Q: How can an antibody grip a site where greasy side chains and charged groups lie side by side?

A: It must cover the former while giving the latter polar partners. Here the site spans helix, loop and strand on an archaeal Lrp/AsnC family transcriptional regulator. All structures and binding changes described are computed predictions, not observations.

Q: The target is: MKFEYYVFFEIEVAKLDKIISELMNIPQLKELVLITGQYDLIAKFETENPEELRKVLVETISSIPGVKHTVTATVIERYR

The starting antibody Fv is: VH: QVQLQESGPGLVKPSETLSLTCAVSGYSISSGYLWGWIRQPPGKGLEWIGSILGSGIPFYNPSLKSRVTISVDTSKNQFSLKLSSVTAADTAVYYCAGDRISQWQFDNWGQGTLVTVSS VL: QSVLTQPPSVSAAPGQKVTISCSGSSSDSGYYYFSWYQQLPGTAPKKLIYDNDKRASGIPDRFSGSKSGTSATLGITGLQTGDEADYYCGTHDYKLGAVFGGGTKLEIK

A model of the two together, with the target as the first chain:
Amino acid sequence: MKFEYYVFFEIEVAKLDKIISELMNIPQLKELVLITGQYDLIAKFETENPEELRKVLVETISSIPGVKHTVTATVIERYR
Amino acid sequence: QVQLQESGPGLVKPSETLSLTCAVSGYSISSGYLWGWIRQPPGKGLEWIGSILGSGIPFYNPSLKSRVTISVDTSKNQFSLKLSSVTAADTAVYYCAGDRISQWQFDNWGQGTLVTVSS
Amino acid sequence: QSVLTQPPSVSAAPGQKVTISCSGSSSDSGYYYFSWYQQLPGTAPKKLIYDNDKRASGIPDRFSGSKSGTSATLGITGLQTGDEADYYCGTHDYKLGAVFGGGTKLEIK
Repeated sequence: MKFEYYVFFEIEVAKLDKIISELMNIPQLKELVLITGQYDLIAKFETENPEELRKVLVETISSIPGVKHTVTATVIERYR
Repeated sequence: QVQLQESGPGLVKPSETLSLTCAVSGYSISSGYLWGWIRQPPGKGLEWIGSILGSGIPFYNPSLKSRVTISVDTSKNQFSLKLSSVTAADTAVYYCAGDRISQWQFDNWGQGTLVTVSS
Repeated sequence: QSVLTQPPSVSAAPGQKVTISCSGSSSDSGYYYFSWYQQLPGTAPKKLIYDNDKRASGIPDRFSGSKSGTSATLGITGLQTGDEADYYCGTHDYKLGAVFGGGTKLEIK
């Protein structure tokens, strides 16, 4: 069973390239987009269990310089 | 459809720099794809050299990183490979390839170009 | 030396089924999504399978993929002489980037 998550990032814009490089090396990453609006980036992650995502957030994402804030949304249902 | 074509010298002298260009047609190189270089020594397997995002952010195989530069020329819709200080061990067919999903899974491959390192 | 181990060759008769294994050596390094590539003699590789079990566009359903832990398997049924080729698995390694198996030569006898 796969669990799907969207993580929304508020970042220091000057560190965008470094943040992208770090995120692109995360094996569970499926999509990464630069967006307009309240947040700067959206990353889609797929994991085999919820604990795996917690490790990615705590051990990898939280240590990336320039990430100011994240919000995680779990996918409940996909219509497309 | 997306098409990729390698070009560059087929013969390079030892200690010099191997230089290749991949022309992309049917799609914009700046579209957020991951664009890669993969090589295959004659009779051997595939080795990823590195990749680059259309924005110019590169990713390199650690074993080659000290000798590799990959870059993008958006005005020509091309990306390039430079591999410095070559030896006979760098003789291979060099492929460029595109990853439209940015998931390190290469969809569209060029036909490949043989580069021989010889005196 | 590849971090993904494949048998050097496999063989089967036309119409039969074959599986090709791809074994990762470490669980720490990712190996979440495998792809498979077919390389016919004298040609560039072509993607067959992505995301472990999804067929690339235009690939017939007699090609299938699966994953178990850090290992992957390619299955080919209804073997045809045109399936004689080299087959490579690939995945994303956290430290190494894109990695490929050593390749498996499929012989149709």

How are residues labelled?

A: H: and L: mark the antibody's heavy and light chains, each numbered sequentially. Unprefixed residues belong to the target.

Q: What does L:p.Asp53Asn do to the starting design?

A: Predicted binding is essentially unchanged. Neither side chain makes steady target contact from this CDR-L2 position, so the charge seems dispensable. The starting design remains the current lead.

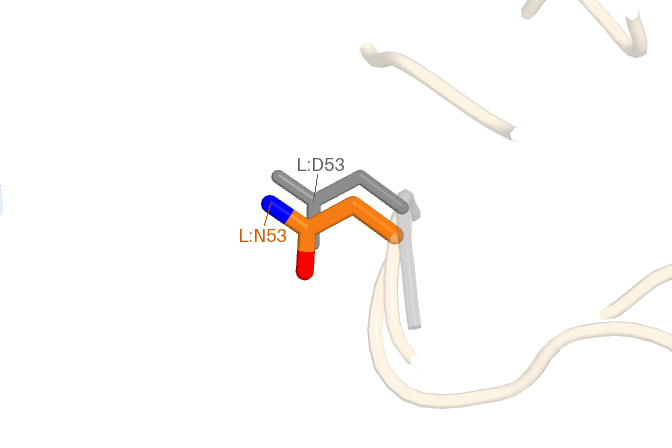
L:p.Asp53Asn has no target residue close enough to draw; close-ups show old side chains gray, new ones orange and target residues blue. Dashes in these pictures mark polar contacts in a single prediction; only those that persist from model to model count as bonds in the text.

Q: And H:p.Phe59Gly, in CDR-H2?

A: The modelled interface deteriorates sharply, with no reliable binding arrangement. The phenylalanine ring rests against Ser21 and Met24 on a target helix. Glycine has no side chain, so it probably leaves that patch uncovered.

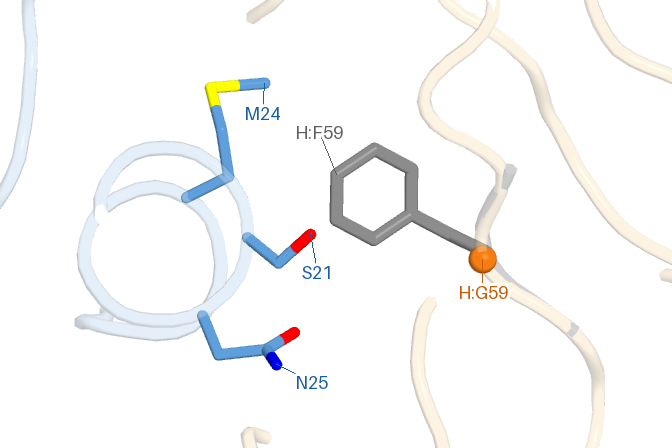
H:p.Phe59Gly, overlaid on the earlier pose, beside Ser21, Met24 and Asn25.

Q: What about L:p.Tyr32Ser with L:p.Asp51Tyr?

A: Predicted binding is much weaker, and the antibody cannot be placed confidently. In the current lead, L:Tyr32 of CDR-L1 contacts Pro27 and hydrogen-bonds to Gln28 and Glu52, while L:Asp51 of CDR-L2 forms a salt bridge with Lys30. Losing the ring, the charge or both could be responsible.

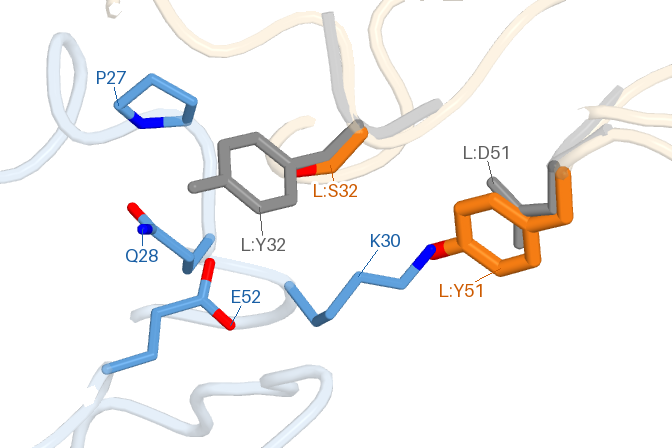
L:p.Tyr32Ser and L:p.Asp51Tyr, overlaid on the earlier pose, near Pro27, Gln28, Lys30 and Glu52.

Q: Suppose the only change is L:p.Tyr32Asn?

A: The modelled interface holds about level. Asparagine still touches Gln28 but gives up Pro27 and both hydrogen bonds, so those contacts appear less important than they look.

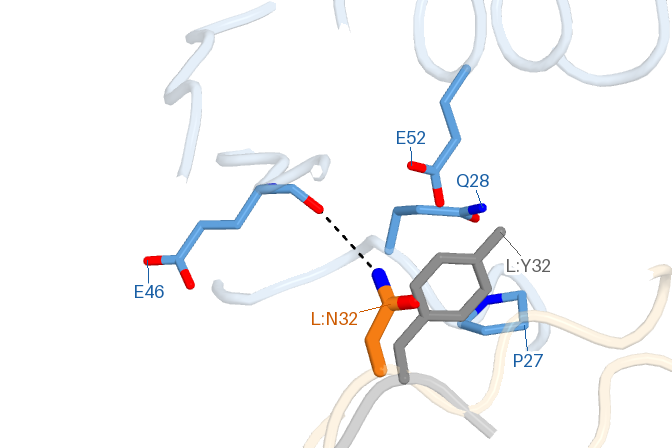
L:p.Tyr32Asn among Pro27, Gln28, Glu46 and Glu52.

Q: How does L:p.Ser29His fare alongside L:p.Tyr32Phe?

A: Predicted binding becomes far weaker, without a trustworthy pose. L:Ser29 in CDR-L1 only grazes Pro27, and the bulkier histidine might crowd that loop. Phenylalanine lacks the hydroxyl for bonding to Gln28 and Glu52, though asparagine manages without those bonds. This design cannot separate the two changes.

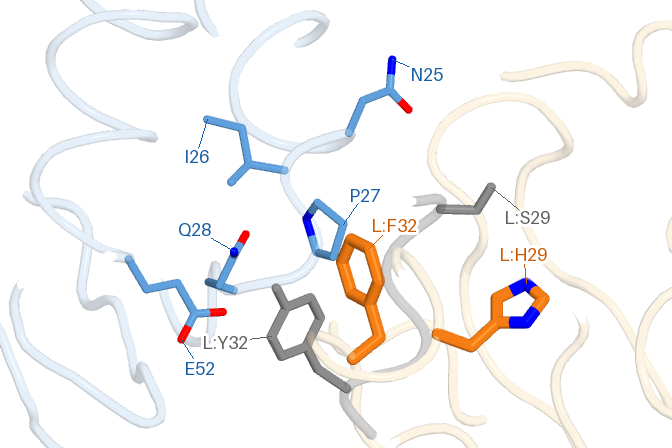
L:p.Ser29His and L:p.Tyr32Phe, overlaid on the earlier pose, near Asn25, Ile26, Pro27, Gln28 and Glu52.

Q: What happens with H:p.Ile57Leu, in CDR-H2?

A: There is little difference in predicted binding. Leucine keeps isoleucine's contacts with Asp17 and Ile20 but loses Ser21, and elsewhere L:Lys54 approaches the like-charged Lys2. A similarly sized hydrocarbon seems to serve equally well.

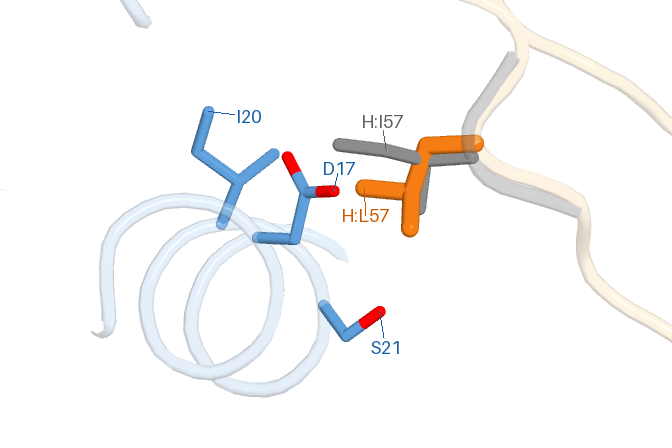
H:p.Ile57Leu beside Asp17, Ile20 and Ser21.

Q: And L:p.Tyr32Ile?

A: The modelled interface is about as good as before. Isoleucine lies against Pro27 and Gln28 without tyrosine's hydrogen bonds. Elsewhere, H:Leu53 gains contact with Met24, while H:Gln103 loses its hydrogen bond to the Lys30 backbone. The current lead is still the starting design.

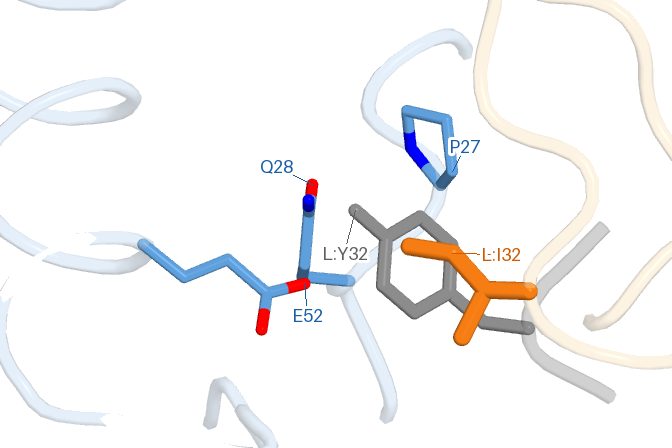
L:p.Tyr32Ile near Pro27, Gln28 and Glu52.

Q: What comes of combining L:p.Asp53Asn with L:p.Tyr94Ile?

A: Predicted binding is stronger, and this design becomes the current lead. L:Asn53 still makes no steady contact and was neutral alone, which points to L:Ile94 in CDR-L3. Like tyrosine, it meets Pro27, and its compact shape may fit the proline ring better. L:Tyr32 gains contact with Thr47 and trades its Gln28 hydrogen bond for one to the Glu48 backbone; H:Gln103 loses its Lys30 backbone bond.

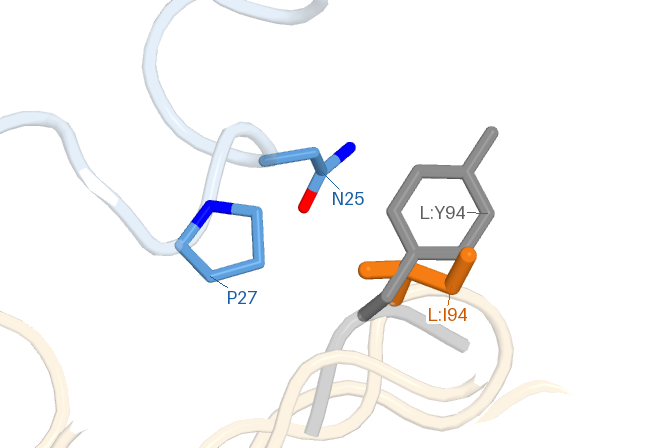
L:p.Tyr94Ile beside Asn25 and Pro27.

Q: What does L:p.Asn52Ser do on that background?

A: The modelled interface improves, so the change joins the current lead. Neither residue at this CDR-L2 position steadily touches the target, and the contacts do not explain the gain.

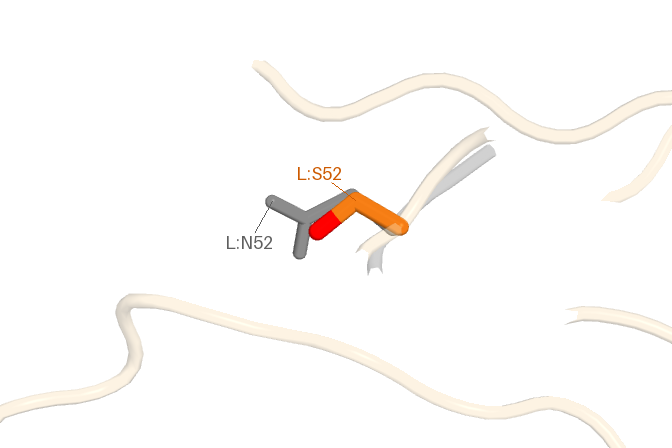
L:p.Asn52Ser, with no target residue near enough to draw.

Q: How about L:p.Tyr32Arg plus L:p.Ile94Arg?

A: Predicted binding is much weaker, and no dependable pose emerges. Both original residues lie against Pro27, with L:Tyr32 also hydrogen-bonding to Glu52 and the L:Ile94 backbone to Asn25. Two long, charged side chains may suit the proline poorly despite the glutamate nearby, but neither can be singled out.

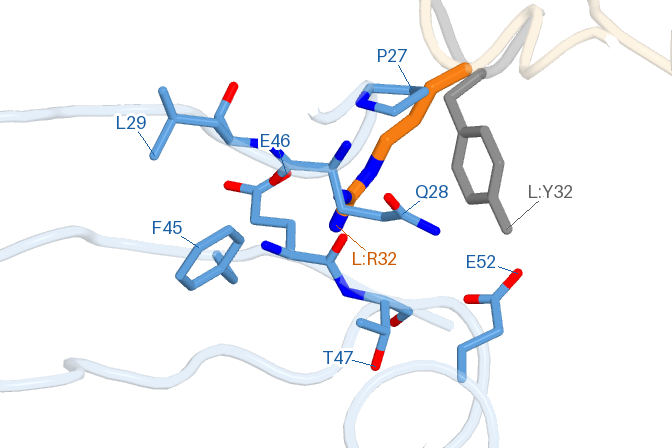
L:p.Tyr32Arg, overlaid on the earlier pose, near Pro27, Gln28, Glu46 and Glu52.

Q: And H:p.Ile57Pro together with L:p.Tyr33Arg?

A: The modelled interface deteriorates greatly, leaving the placement uncertain. H:Ile57 covers Asp17 and Ile20, and proline could distort its loop. L:Tyr33 in CDR-L1 lies along Lys30 and hydrogen-bonds to Glu46, so arginine could bring like charges together. Either may be at fault.

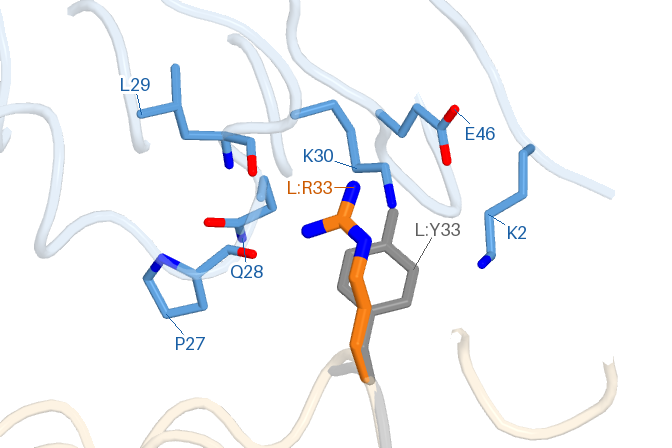
L:p.Tyr33Arg, overlaid on the earlier pose, near Lys2, Pro27, Lys30 and Glu46.

Q: What does L:p.Asp51Glu do?

A: Predicted binding stays about the same. The longer acid preserves the Lys30 salt bridge, although L:Lys54 moves near that lysine and L:Tyr32 loses its Glu52 hydrogen bond. Either acid seems adequate, and the current lead keeps aspartate.

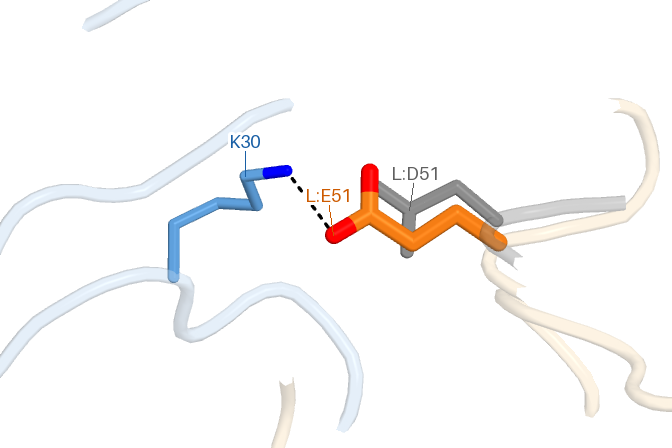
L:p.Asp51Glu beside Lys30.

Q: What about H:p.Leu53Ile with L:p.Gly30Lys?

A: The result is far weaker predicted binding. In CDR-H2, leucine skims Ile20 and Met24, whereas isoleucine sits against Met24. In CDR-L1, glycine brushes Pro27, whereas lysine finds no steady partner. The contacts do not account for the loss, though replacing a flexible glycine might strain its loop.

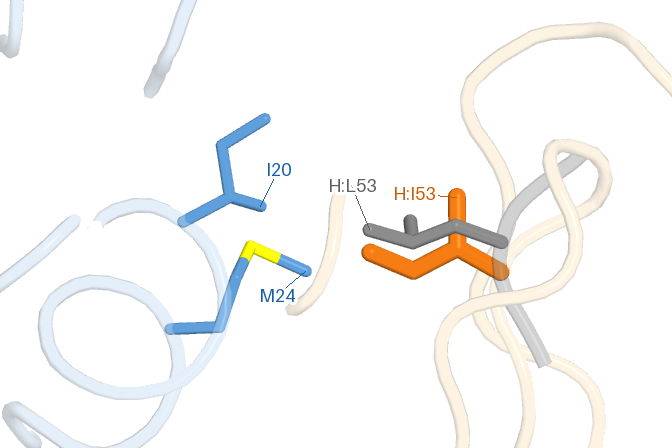
H:p.Leu53Ile beside Ile20 and Met24.

Q: How does L:p.Tyr33Val fare?

A: The modelled interface deteriorates markedly. Valine scarcely reaches Lys30 and cannot hydrogen-bond to Glu46. The bonds from L:Tyr32 to Glu52 and L:His92 to Asn25 also disappear, suggesting that this tyrosine steadies the surrounding interface.

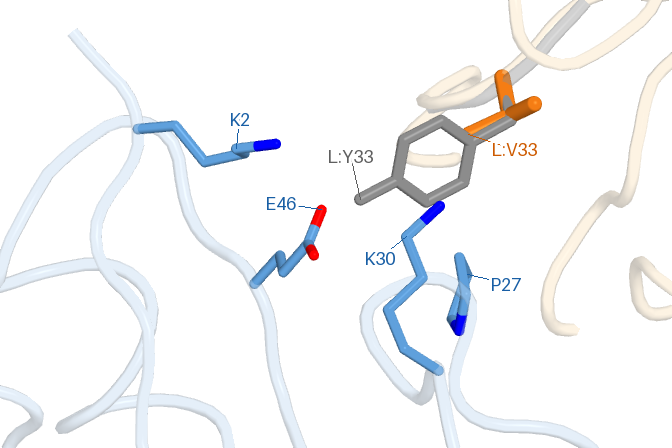
L:p.Tyr33Val near Lys2, Pro27, Lys30 and Glu46.

Q: And H:p.Gln103Ile, in CDR-H3?

A: Predicted binding is stronger, making this the current lead. Glutamine, already without its Lys30 backbone bond, rests on Met24; isoleucine reaches both Met24 and Leu29. A hydrocarbon probably suits these greasy neighbours better than an amide, even though the L:His92 hydrogen bond to Asn25 is lost.

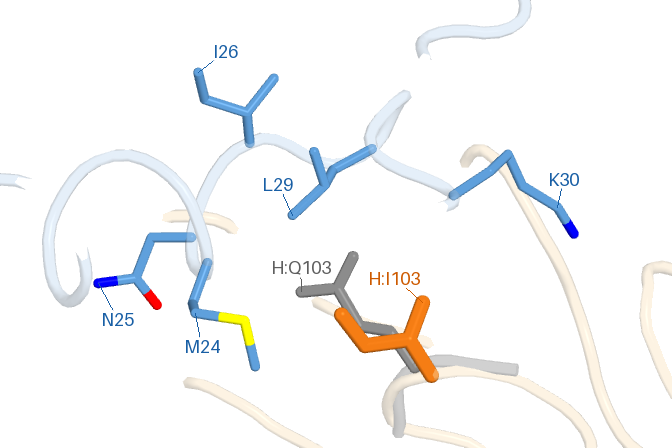
H:p.Gln103Ile among Met24, Asn25, Ile26, Leu29 and Lys30.

Q: What follows from L:p.Tyr33Phe?

A: Much weaker predicted binding. Phenylalanine holds neither Lys30 nor Glu46, the antibody shifts, and L:Tyr32 loses contact with Glu48. Only a hydroxyl is removed, so its bond to Glu46 probably anchors the ring, consistent with the valine result.

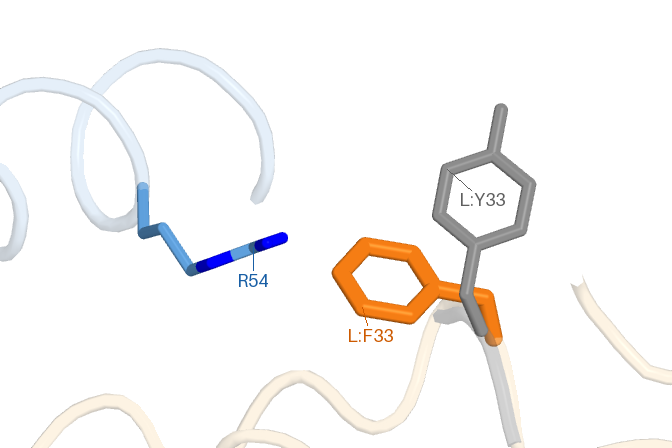
L:p.Tyr33Phe near Arg54, with the previous binder overlaid on the new pose.

Q: And L:p.Tyr32Phe by itself?

A: The modelled interface is much the same. The ring keeps Pro27, Gln28, Glu46, Thr47 and Glu48, while the hydrogen bonds to Glu52 and the Glu48 backbone go. This hydroxyl appears optional. That casts suspicion on L:p.Ser29His in the earlier pairing, although the background differs. The current lead retains tyrosine.

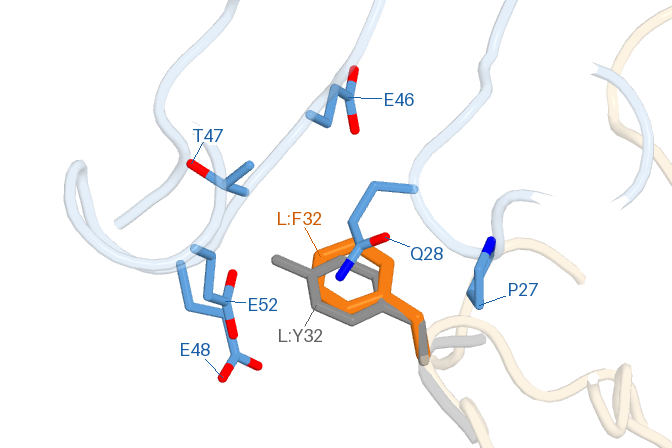
L:p.Tyr32Phe among Pro27, Gln28, Glu46, Thr47, Glu48 and Glu52.

Q: What about H:p.Ile57Trp with L:p.Asp51Glu?

A: Predicted binding is substantially weaker. Tryptophan keeps Asp17 but leaves Ile20 for Lys18 and Ser21. The pose shifts, and Glu48 loses both its contact with L:Tyr32 and its salt bridge with framework residue L:Lys67. L:Glu51 still pairs with Lys30 and was tolerated in an earlier design, so tryptophan's bulk is the likelier cause.

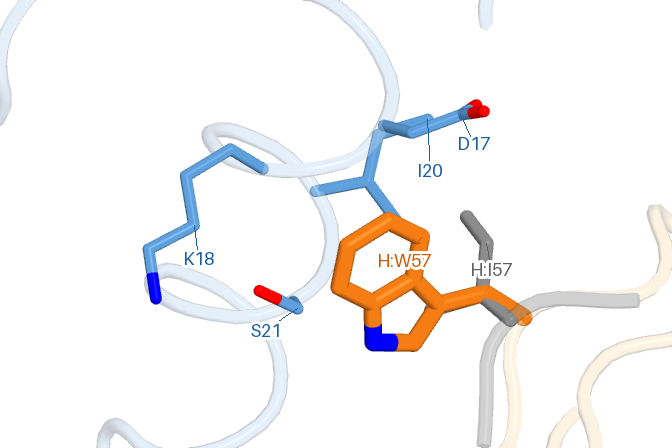
H:p.Ile57Trp beside Asp17, Lys18, Ile20 and Ser21.

Q: Which design is best overall?

A: The one carrying L:p.Asp53Asn, L:p.Tyr94Ile, L:p.Asn52Ser and H:p.Gln103Ile. Its predicted binding is far stronger than the starting design's, and its interface is modelled with confidence.

Its sequence is: VH: QVQLQESGPGLVKPSETLSLTCAVSGYSISSGYLWGWIRQPPGKGLEWIGSILGSGIPFYNPSLKSRVTISVDTSKNQFSLKLSSVTAADTAVYYCAGDRISIWQFDNWGQGTLVTVSS VL: QSVLTQPPSVSAAPGQKVTISCSGSSSDSGYYYFSWYQQLPGTAPKKLIYDSNKRASGIPDRFSGSKSGTSATLGITGLQTGDEADYYCGTHDIKLGAVFGGGTKLEIK

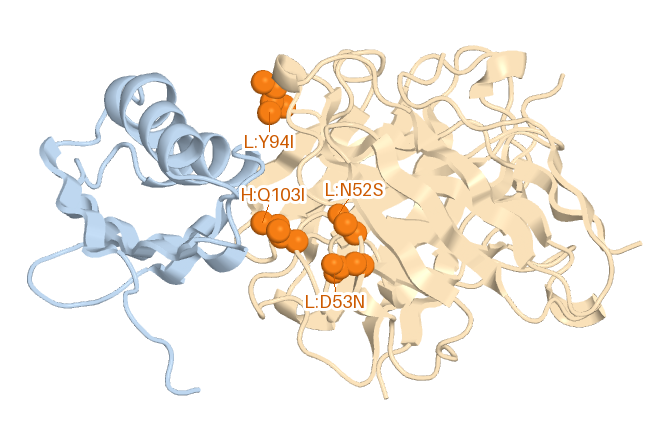
The final complex, with the target pale blue, the binder pale orange and side chains differing from the start as orange spheres.

Q: So what does this target want from a binder?

A: The predictions favor hydrophobic cover around Met24: H:Phe59 over the helix and H:Ile103 reaching Leu29, with H:Leu34 and H:Leu53 alongside and H:Trp104 hydrogen-bonding to the Met24 backbone. Isoleucine or leucine at H:57 suits Ile20, and L:Ile94 suits Pro27.

On the polar side, they favor tyrosine at L:33 for Glu46 and an acid at L:51 for Lys30, while L:Lys67 pairs with Glu48. L:32 accepts several uncharged side chains, and serine is preferred at L:52 for reasons that remain unclear.

They argue against stripping the H:59 side chain or the L:33 hydroxyl. More tentatively, since the evidence comes from paired changes, avoid tryptophan or proline at H:57 and bulky or positively charged replacements around Pro27.